Nanobody substitutions against an N-acetyltransferase domain-containing protein

The target was an N-acetyltransferase domain-containing protein, possibly just one domain of it. The modelled site spanned several strands and the helices and loops around them.

Target sequence: MNALTSERSRTAIRPGPGPCPVIETKRLVLRPHSRSDAEAIAQSLGDFQVARMLARVPAPYDQQDALDWLASQTSGLTPDWTLAITTGDDVHIGCIGIELRHGQWHVGYWLNRFYWGKGLASEAAYAAIERFFRRMPEITLHSGVFADNPGSLKVQEKLGFQITGCSQVYALARNAMVAHIETRLSAADLRRPN

Starting nanobody (VHH) sequence: EVQLLESGGGEVQPGGSLRLSCAASGFTLSNYLMSWYRQAPGKQREWVSVITNRGIINYAESVKGRFTISRDNAKNTLYLQMSSLRAEDTAVYYCAKEEGYFMYFPEYYWGQGTLVTVKP

In silico complex, binder last:
């Protein structure tokens, strides 16, 4: 018996991670999303090279898709952190999410393709995950990466994620099954990327 | 409450046909990614077919041309029409619903499964 599922309603008084925060890093500001982010999200995820690396982002991706996603993420119905990754002057360049699904916490992220290869995904993910672990130190984070995404594999390696298995995932943008590497991270294993 | 109830499995001769059904309740089936998976004894669960909320259909190579996924929105039911069945199609077949709002990871709700046995 999985104790998490059998006791969820009675143990729901345990605090979650608190409200989605604002986090400043060396180059970035992470902040809660708002509906006004929809255009930037649609522009970034309209790029097939970004969308193909995410399991549940369809292609083509338009502003209505972004608005629908934002409605679900800003509803207040979940304990999730869904942080906009922004640069100076509040320019939206990506997302880092720490989300509760079936009793497990998952982390995912993406960047607009122009911002790849600059260490920004690692910087954002570290900041969000470190803040999350301050509030939820006993939680194991779960994640995964498509096997043909070496950039994200490198990000996860630098942060201390450990591979736990492999699966096949239907990728919406590709309309195909894609090999997916499963990972996890504990607070004790978290490493600062340098 | 999301529920998925598979039916239509059974024993069949090689070359025969079966139609699997998955009756859905607690959600509108056509708004979600719906798929069939199967699991033979001692093997990992493997993908068979999908129909997306946008109506895009795809199949595993091993079943392409022999299996047809469809849905009946009035009955809120997903189907898998199987023909030209082979011994390697013997498995428990599972219907799956995908949550529609998760960008990063699949999250499936599974039915209980229905057994298909293709006699040698």
């Amino acid at each position: 018996m999985n104790a998490l599922t059998s006791e969820r309603s009675r143990t729901a008084i345990r605090p979650g991670p608190g409200p989605c925060p604002v986090i400043e890093t060396k180059r970035l500001v992470l902040r809660p999303h708002s509906r006004s982010d929809a255009e930037a999200i649609a522009q970034s995820l309209g790029d097939f090279q970004v969308a193909r690396m995410l399991a549940r982002v369809p292609a083509p991706y338009d502003q209505q898709d972004a608005l629908d996603w934002l409605a679900s993420q800003t509803s207040g119905l979940t304990p999730d952190w869904t942080l906009a990754i922004t640069t100076g002057d509040d320019v939206h360049i990506g997302c880092i999410g720490i989300e509760l699904r079936h009793g497990q916490w998952h982390v995912g992220y993406w960047l607009n393709r122009f911002y790849w290869g600059k260490g920004l995904a690692s910087e954002a993910a570290y900041a969000a995950i470190e803040r999350f672990f301050r509030r939820m130190p006993e939680i194991t984070l779960h994640s995964g990466v498509f096997a043909d995404n070496p950039g994200s594999l490198k990000v996860q390696e630098k942060l201390g994620f450990q591979i736990t298995g492999c699966s096949q995932v239907y990728a919406l943008a590709r309309n195909a099954m894609v090999a997916h590497i499963e990972t996890r991270l504990s607070a004790a294993d978290l490493r600062r990327p340098n | 409450e999301v529920q998925l109830l598979e039916s239509g499995g059974g024993e069949v001769q090689p070359g025969g046909s079966l139609r699997l059904s998955c009756a859905a309740s607690g959600f509108t089936l056509s708004n979600y990614l719906m798929s069939w998976y199967r699991q033979a004894p001692g093997k990992q669960r493997e993908w068979v077919s999908v129909i997306t909320n946008r109506g895009i259909i795809n199949y595993a190579e091993s079943v392409k041309g022999r299996f047809t996924i469809s849905r009946d929105n009035a009955k809120n039911t997903l189907y898998l029409q199987m023909s030209s069945l082979r011994a390697e199609d013997t498995a428990v077949y599972y219907c799956a619903k995908e949550e529609g709002y998760f960008m990063y990871f699949p999250e499936y709700y599974w039915g209980q499964g229905t057994l298909v046995t293709v006699k040698p």

All structures and binding changes here came from computation, and none was measured at the bench. Residues are numbered sequentially along each chain, not by an antibody scheme.

1. L33Q, in CDR1, was predicted to impair binding relative to the starting design. The leucine had rested against target L172. The glutamine variant could not be placed reliably, but a polar amide was plausibly a poor partner for that hydrophobic side chain.

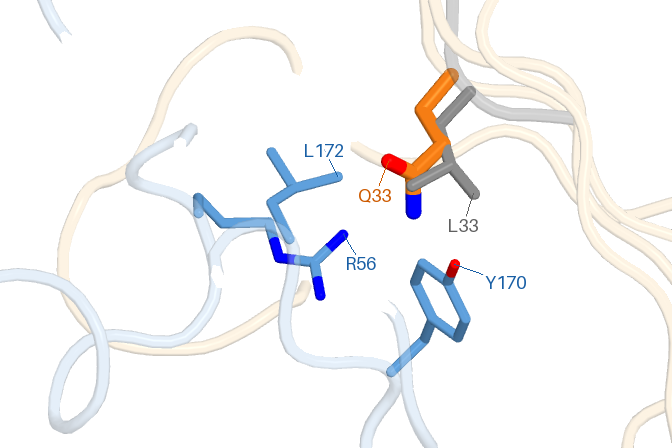
L33Q beside target R56, Y170 and L172, with the old side chain in gray, the new one in orange and target residues in blue. Throughout, dashed lines are the polar contacts of just the one model drawn; a bond that most other predictions lack is treated as absent in the text.

2. R54M, in CDR2, was strongly disfavored by the calculation. The arginine had lain against target P58, hydrogen-bonded to the P60 backbone and formed a salt bridge with D65. No dependable pose emerged with methionine, which is also long and flexible but lacks the charge and the side-chain hydrogen-bond donors.

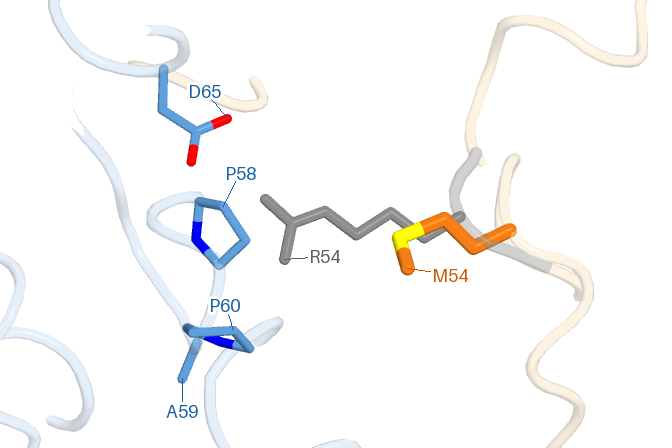
R54M with target P58, A59, P60 and D65.

3. Y104R, in CDR3, left predicted binding about the same and was not kept. Tyrosine had contacted target L54, G108, Y109 and W110. Arginine retained L54 and reached G144, hydrogen-bonding to its backbone, which may have offset the lost aromatic packing. Binder F102 also shifted from target R101 to C95.

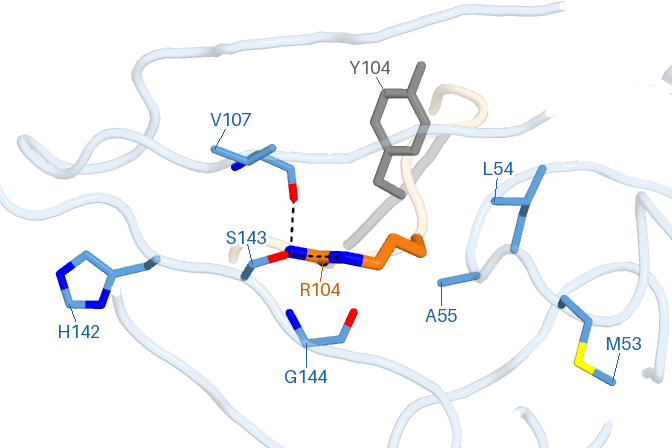
Y104R with nearby target residues, including L54, V107 and G144.

4. With E98W in CDR3, the design was predicted to bind far worse. The glutamate had sat against target R56 in a salt bridge. Tryptophan's contacts were uncertain, but it removed the complementary charge and added bulk, and either could have contributed.

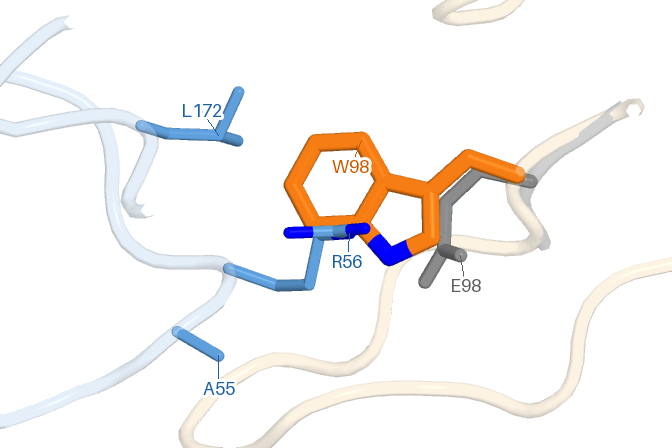
E98W, overlaid on the earlier design's pose, with target A55, R56 and L172.

5. N58V, in CDR2, underperformed badly in silico. Asparagine had touched target Y170 and hydrogen-bonded to the backbone of N175. The variant gave no trustworthy pose, but valine's branched, nonpolar side chain cannot form such a bond, a likely part of the cost.

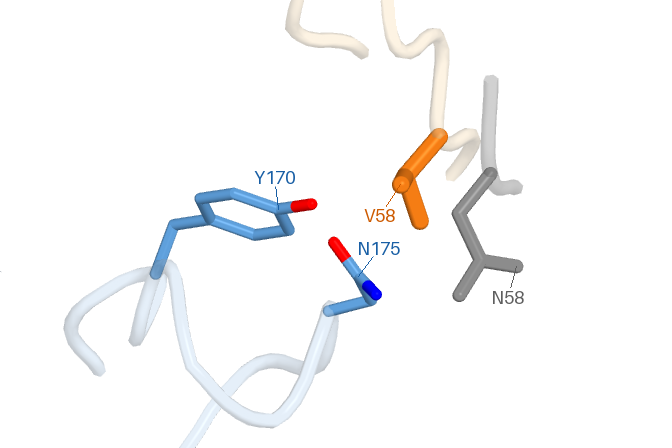
N58V with target Y170 and N175.

6. Y101R, in CDR3, was predicted to improve binding, and this replaced the start as the best design so far. Tyrosine had leaned on target S72, whereas the new residue's backbone hydrogen-bonded to target W69 and Q73. Those bonds to the helix may have outweighed the arginine's closeness to a like charge, the target's own R101.

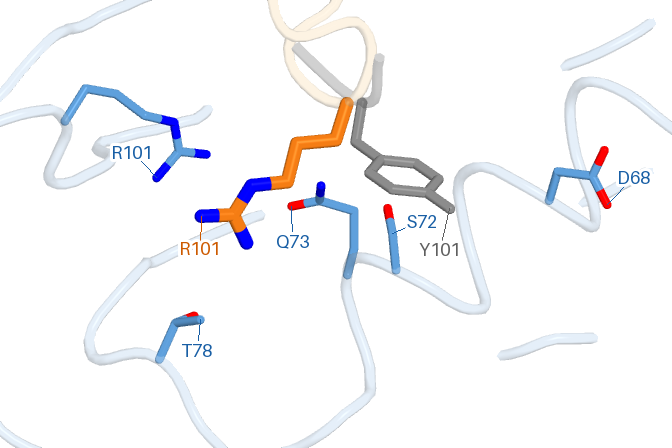
Y101R with target D68, S72, Q73, T78 and R101.

7. R54L, added to the Y101R design, was expected to hurt binding severely. Arginine's contacts with target P58, P60 and D65 again gave way to an uncertain pose. With both leucine and methionine disfavored, hydrophobic contact alone seemed insufficient at this position.

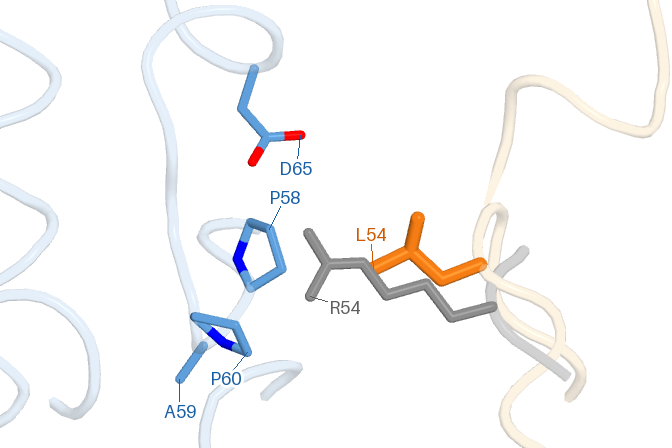
R54L with target P58, A59, P60 and D65.

8. The calculation favored E107F, in CDR3, and it was carried forward with Y101R. Glutamate had contacted target R101 and H102, with a hydrogen bond to the latter. Phenylalanine gave up that bond, kept both neighbors and added target H106, which also exchanged binder F105 for F102 as a partner. Aromatic rings pack well against flat arginine and histidine groups, which may explain the gain.

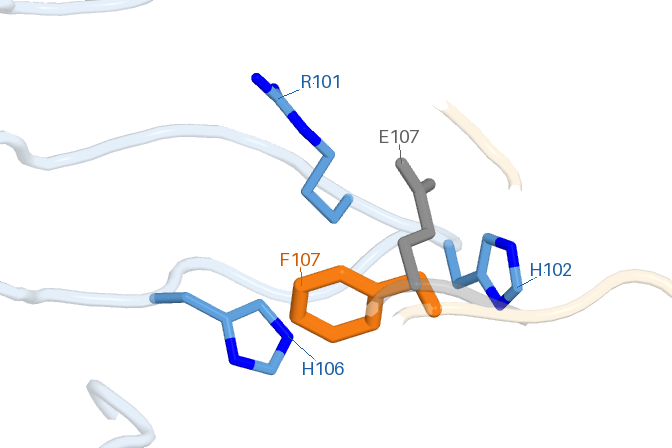
E107F with target R101, H102 and H106.

9. N58Y was predicted to bind far worse than the Y101R/E107F design. Tyrosine touched target N175 but lost the hydrogen bond to its backbone and the contact with Y170. Binder R54 also lost its hold on target P58 and P60, suggesting that the large ring disturbed the seating of CDR2.

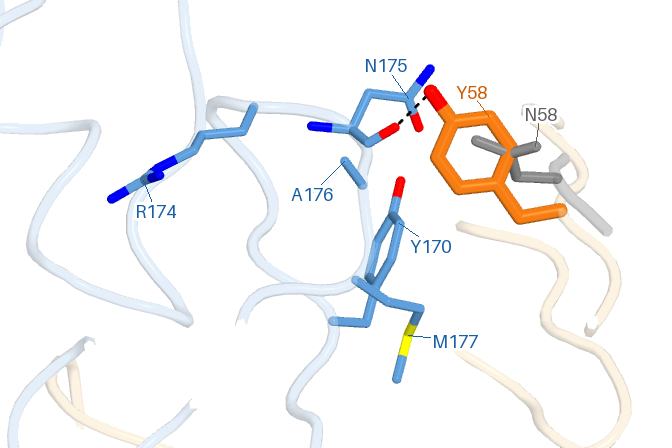
N58Y with target Y170, R174, N175, A176 and M177.

10. Y104M underperformed the best design so far in silico. Methionine still reached target G108 and Y109, but no longer L54 or W110. Gains elsewhere, including a salt bridge from binder R101 to target D80, apparently did not compensate. Unlike arginine at position 104, methionine gave up the ring's packing without adding a hydrogen bond of its own.

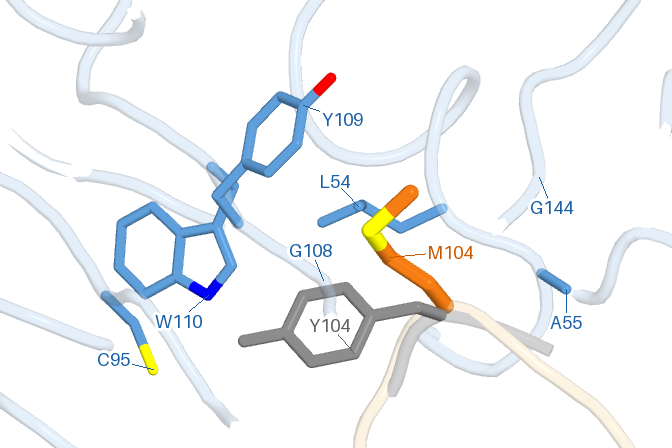
Y104M with nearby target residues, including L54, G108, Y109 and W110.

11. Y104F made little difference to predicted binding, so tyrosine stayed. Phenylalanine preserved the ring's contacts and added target E99, suggesting that the hydroxyl was dispensable. Changes nearby may have cancelled out: binder F105 gained target H106, V107 and G108, while binder F102, M103 and F107 each lost some contact.

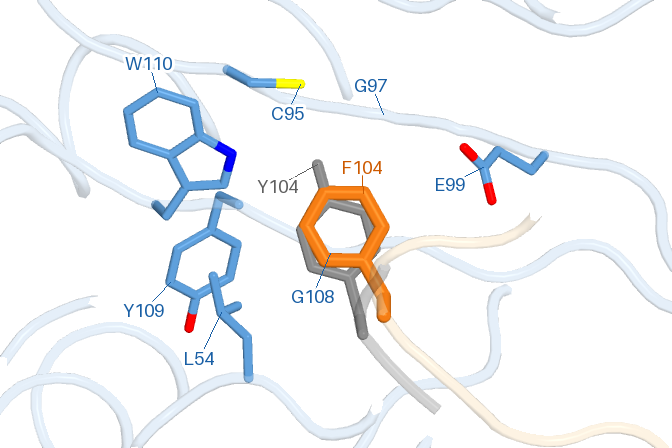
Y104F with nearby target residues, including L54, E99, Y109 and W110.

12. T52V, in CDR2, was disfavored by the calculation. Threonine had only grazed target L172, and valine packed more fully against it, so the contacts did not explain the result.

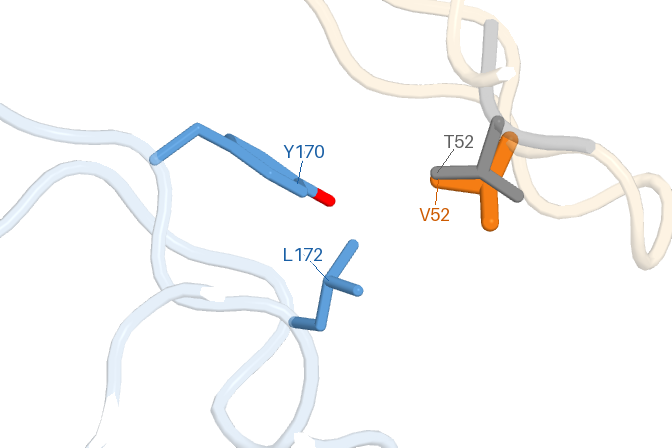
T52V with target Y170 and L172.

13. R101L was expected to hurt binding. In the best design so far, the binder's arginine only brushed target W69, E99 and R101. Leucine settled against W69 and hydrogen-bonded to it through its own backbone. These contacts offered no clear reason for the decline, though the lost positive charge may have mattered.

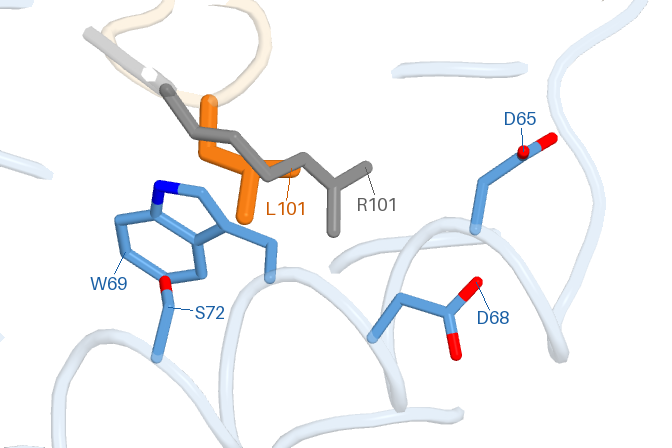
R101L with target D65, D68, W69 and S72.

14. F102S, in CDR3, outperformed the Y101R/E107F design in silico and was kept. Phenylalanine had lain against target E99 and H106, whereas serine hydrogen-bonded to that glutamate. Salt bridges appeared from binder E99 to target R101 and from binder R101 to target D80, although binder M103 lost its backbone bond to target A55. A small hydroxyl side chain probably suited this charged patch and let neighboring charges pair up.

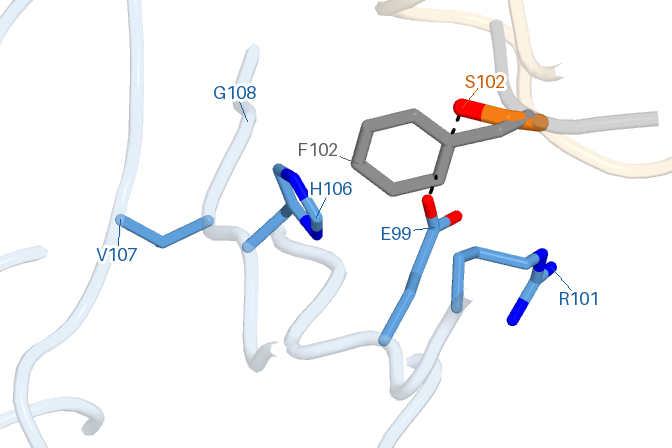
F102S with target E99, R101, H106, V107 and G108.

15. M103L, in CDR3, was roughly neutral in the calculation and was not adopted. Leucine kept methionine's backbone bond with target R56 and its packing against V57 and W69, but lost L45 and W110. Binder F107 and Y108 also lost contacts with target H102. The retained interactions were apparently enough.

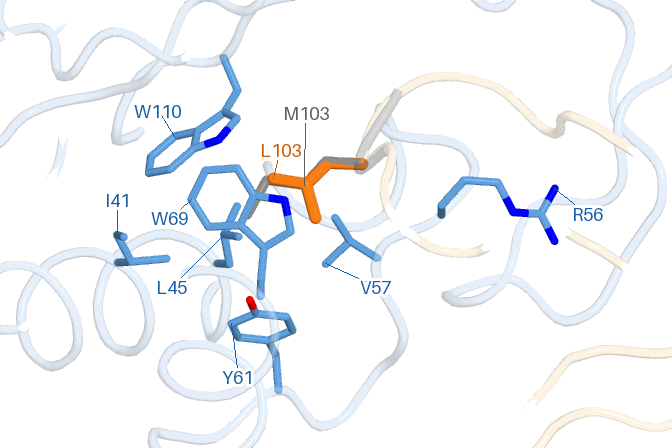
M103L with nearby target residues, including L45, R56, V57, W69 and W110.

The best design overall was Y101R/F102S/E107F, which had a confidently modelled interface and was predicted to bind far better than the start.

Its sequence: EVQLLESGGGEVQPGGSLRLSCAASGFTLSNYLMSWYRQAPGKQREWVSVITNRGIINYAESVKGRFTISRDNAKNTLYLQMSSLRAEDTAVYYCAKEEGRSMYFPFYYWGQGTLVTVKP

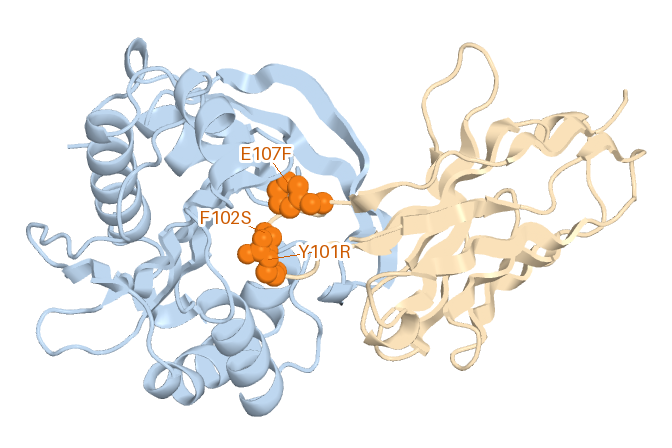
The whole final complex, with the target in pale blue, the binder in pale orange and the side chains that differ from the start as orange spheres.

For this target, the predictions favored a binder with well-matched polar anchors: R54 facing target D65 and the P60 backbone, E98 paired with target R56, and N58 bonded to the backbone of target N175. Every hydrophobic or aromatic substitution tried at those positions brought a large predicted loss. Near target L172, the calculation preferred binder L33 to glutamine and T52 to valine, although neither was a clear contact in the final model. Binder W47 and V50 covered target Y170, and binder F105 and P106 lay against the strands, but none of these was varied.

In CDR3, the predictions favored arginine at 101, within reach of target D80, a small hydrogen-bonding serine at 102 beside target E99, and an aromatic ring at 107 against target R101, H102 and H106. Binder position 103 accepted either hydrophobic residue tried, methionine or leucine, and 104 accepted tyrosine, phenylalanine or arginine but fared worse with methionine. By these calculations, the main thing to avoid was trading a polar anchor for a greasier side chain.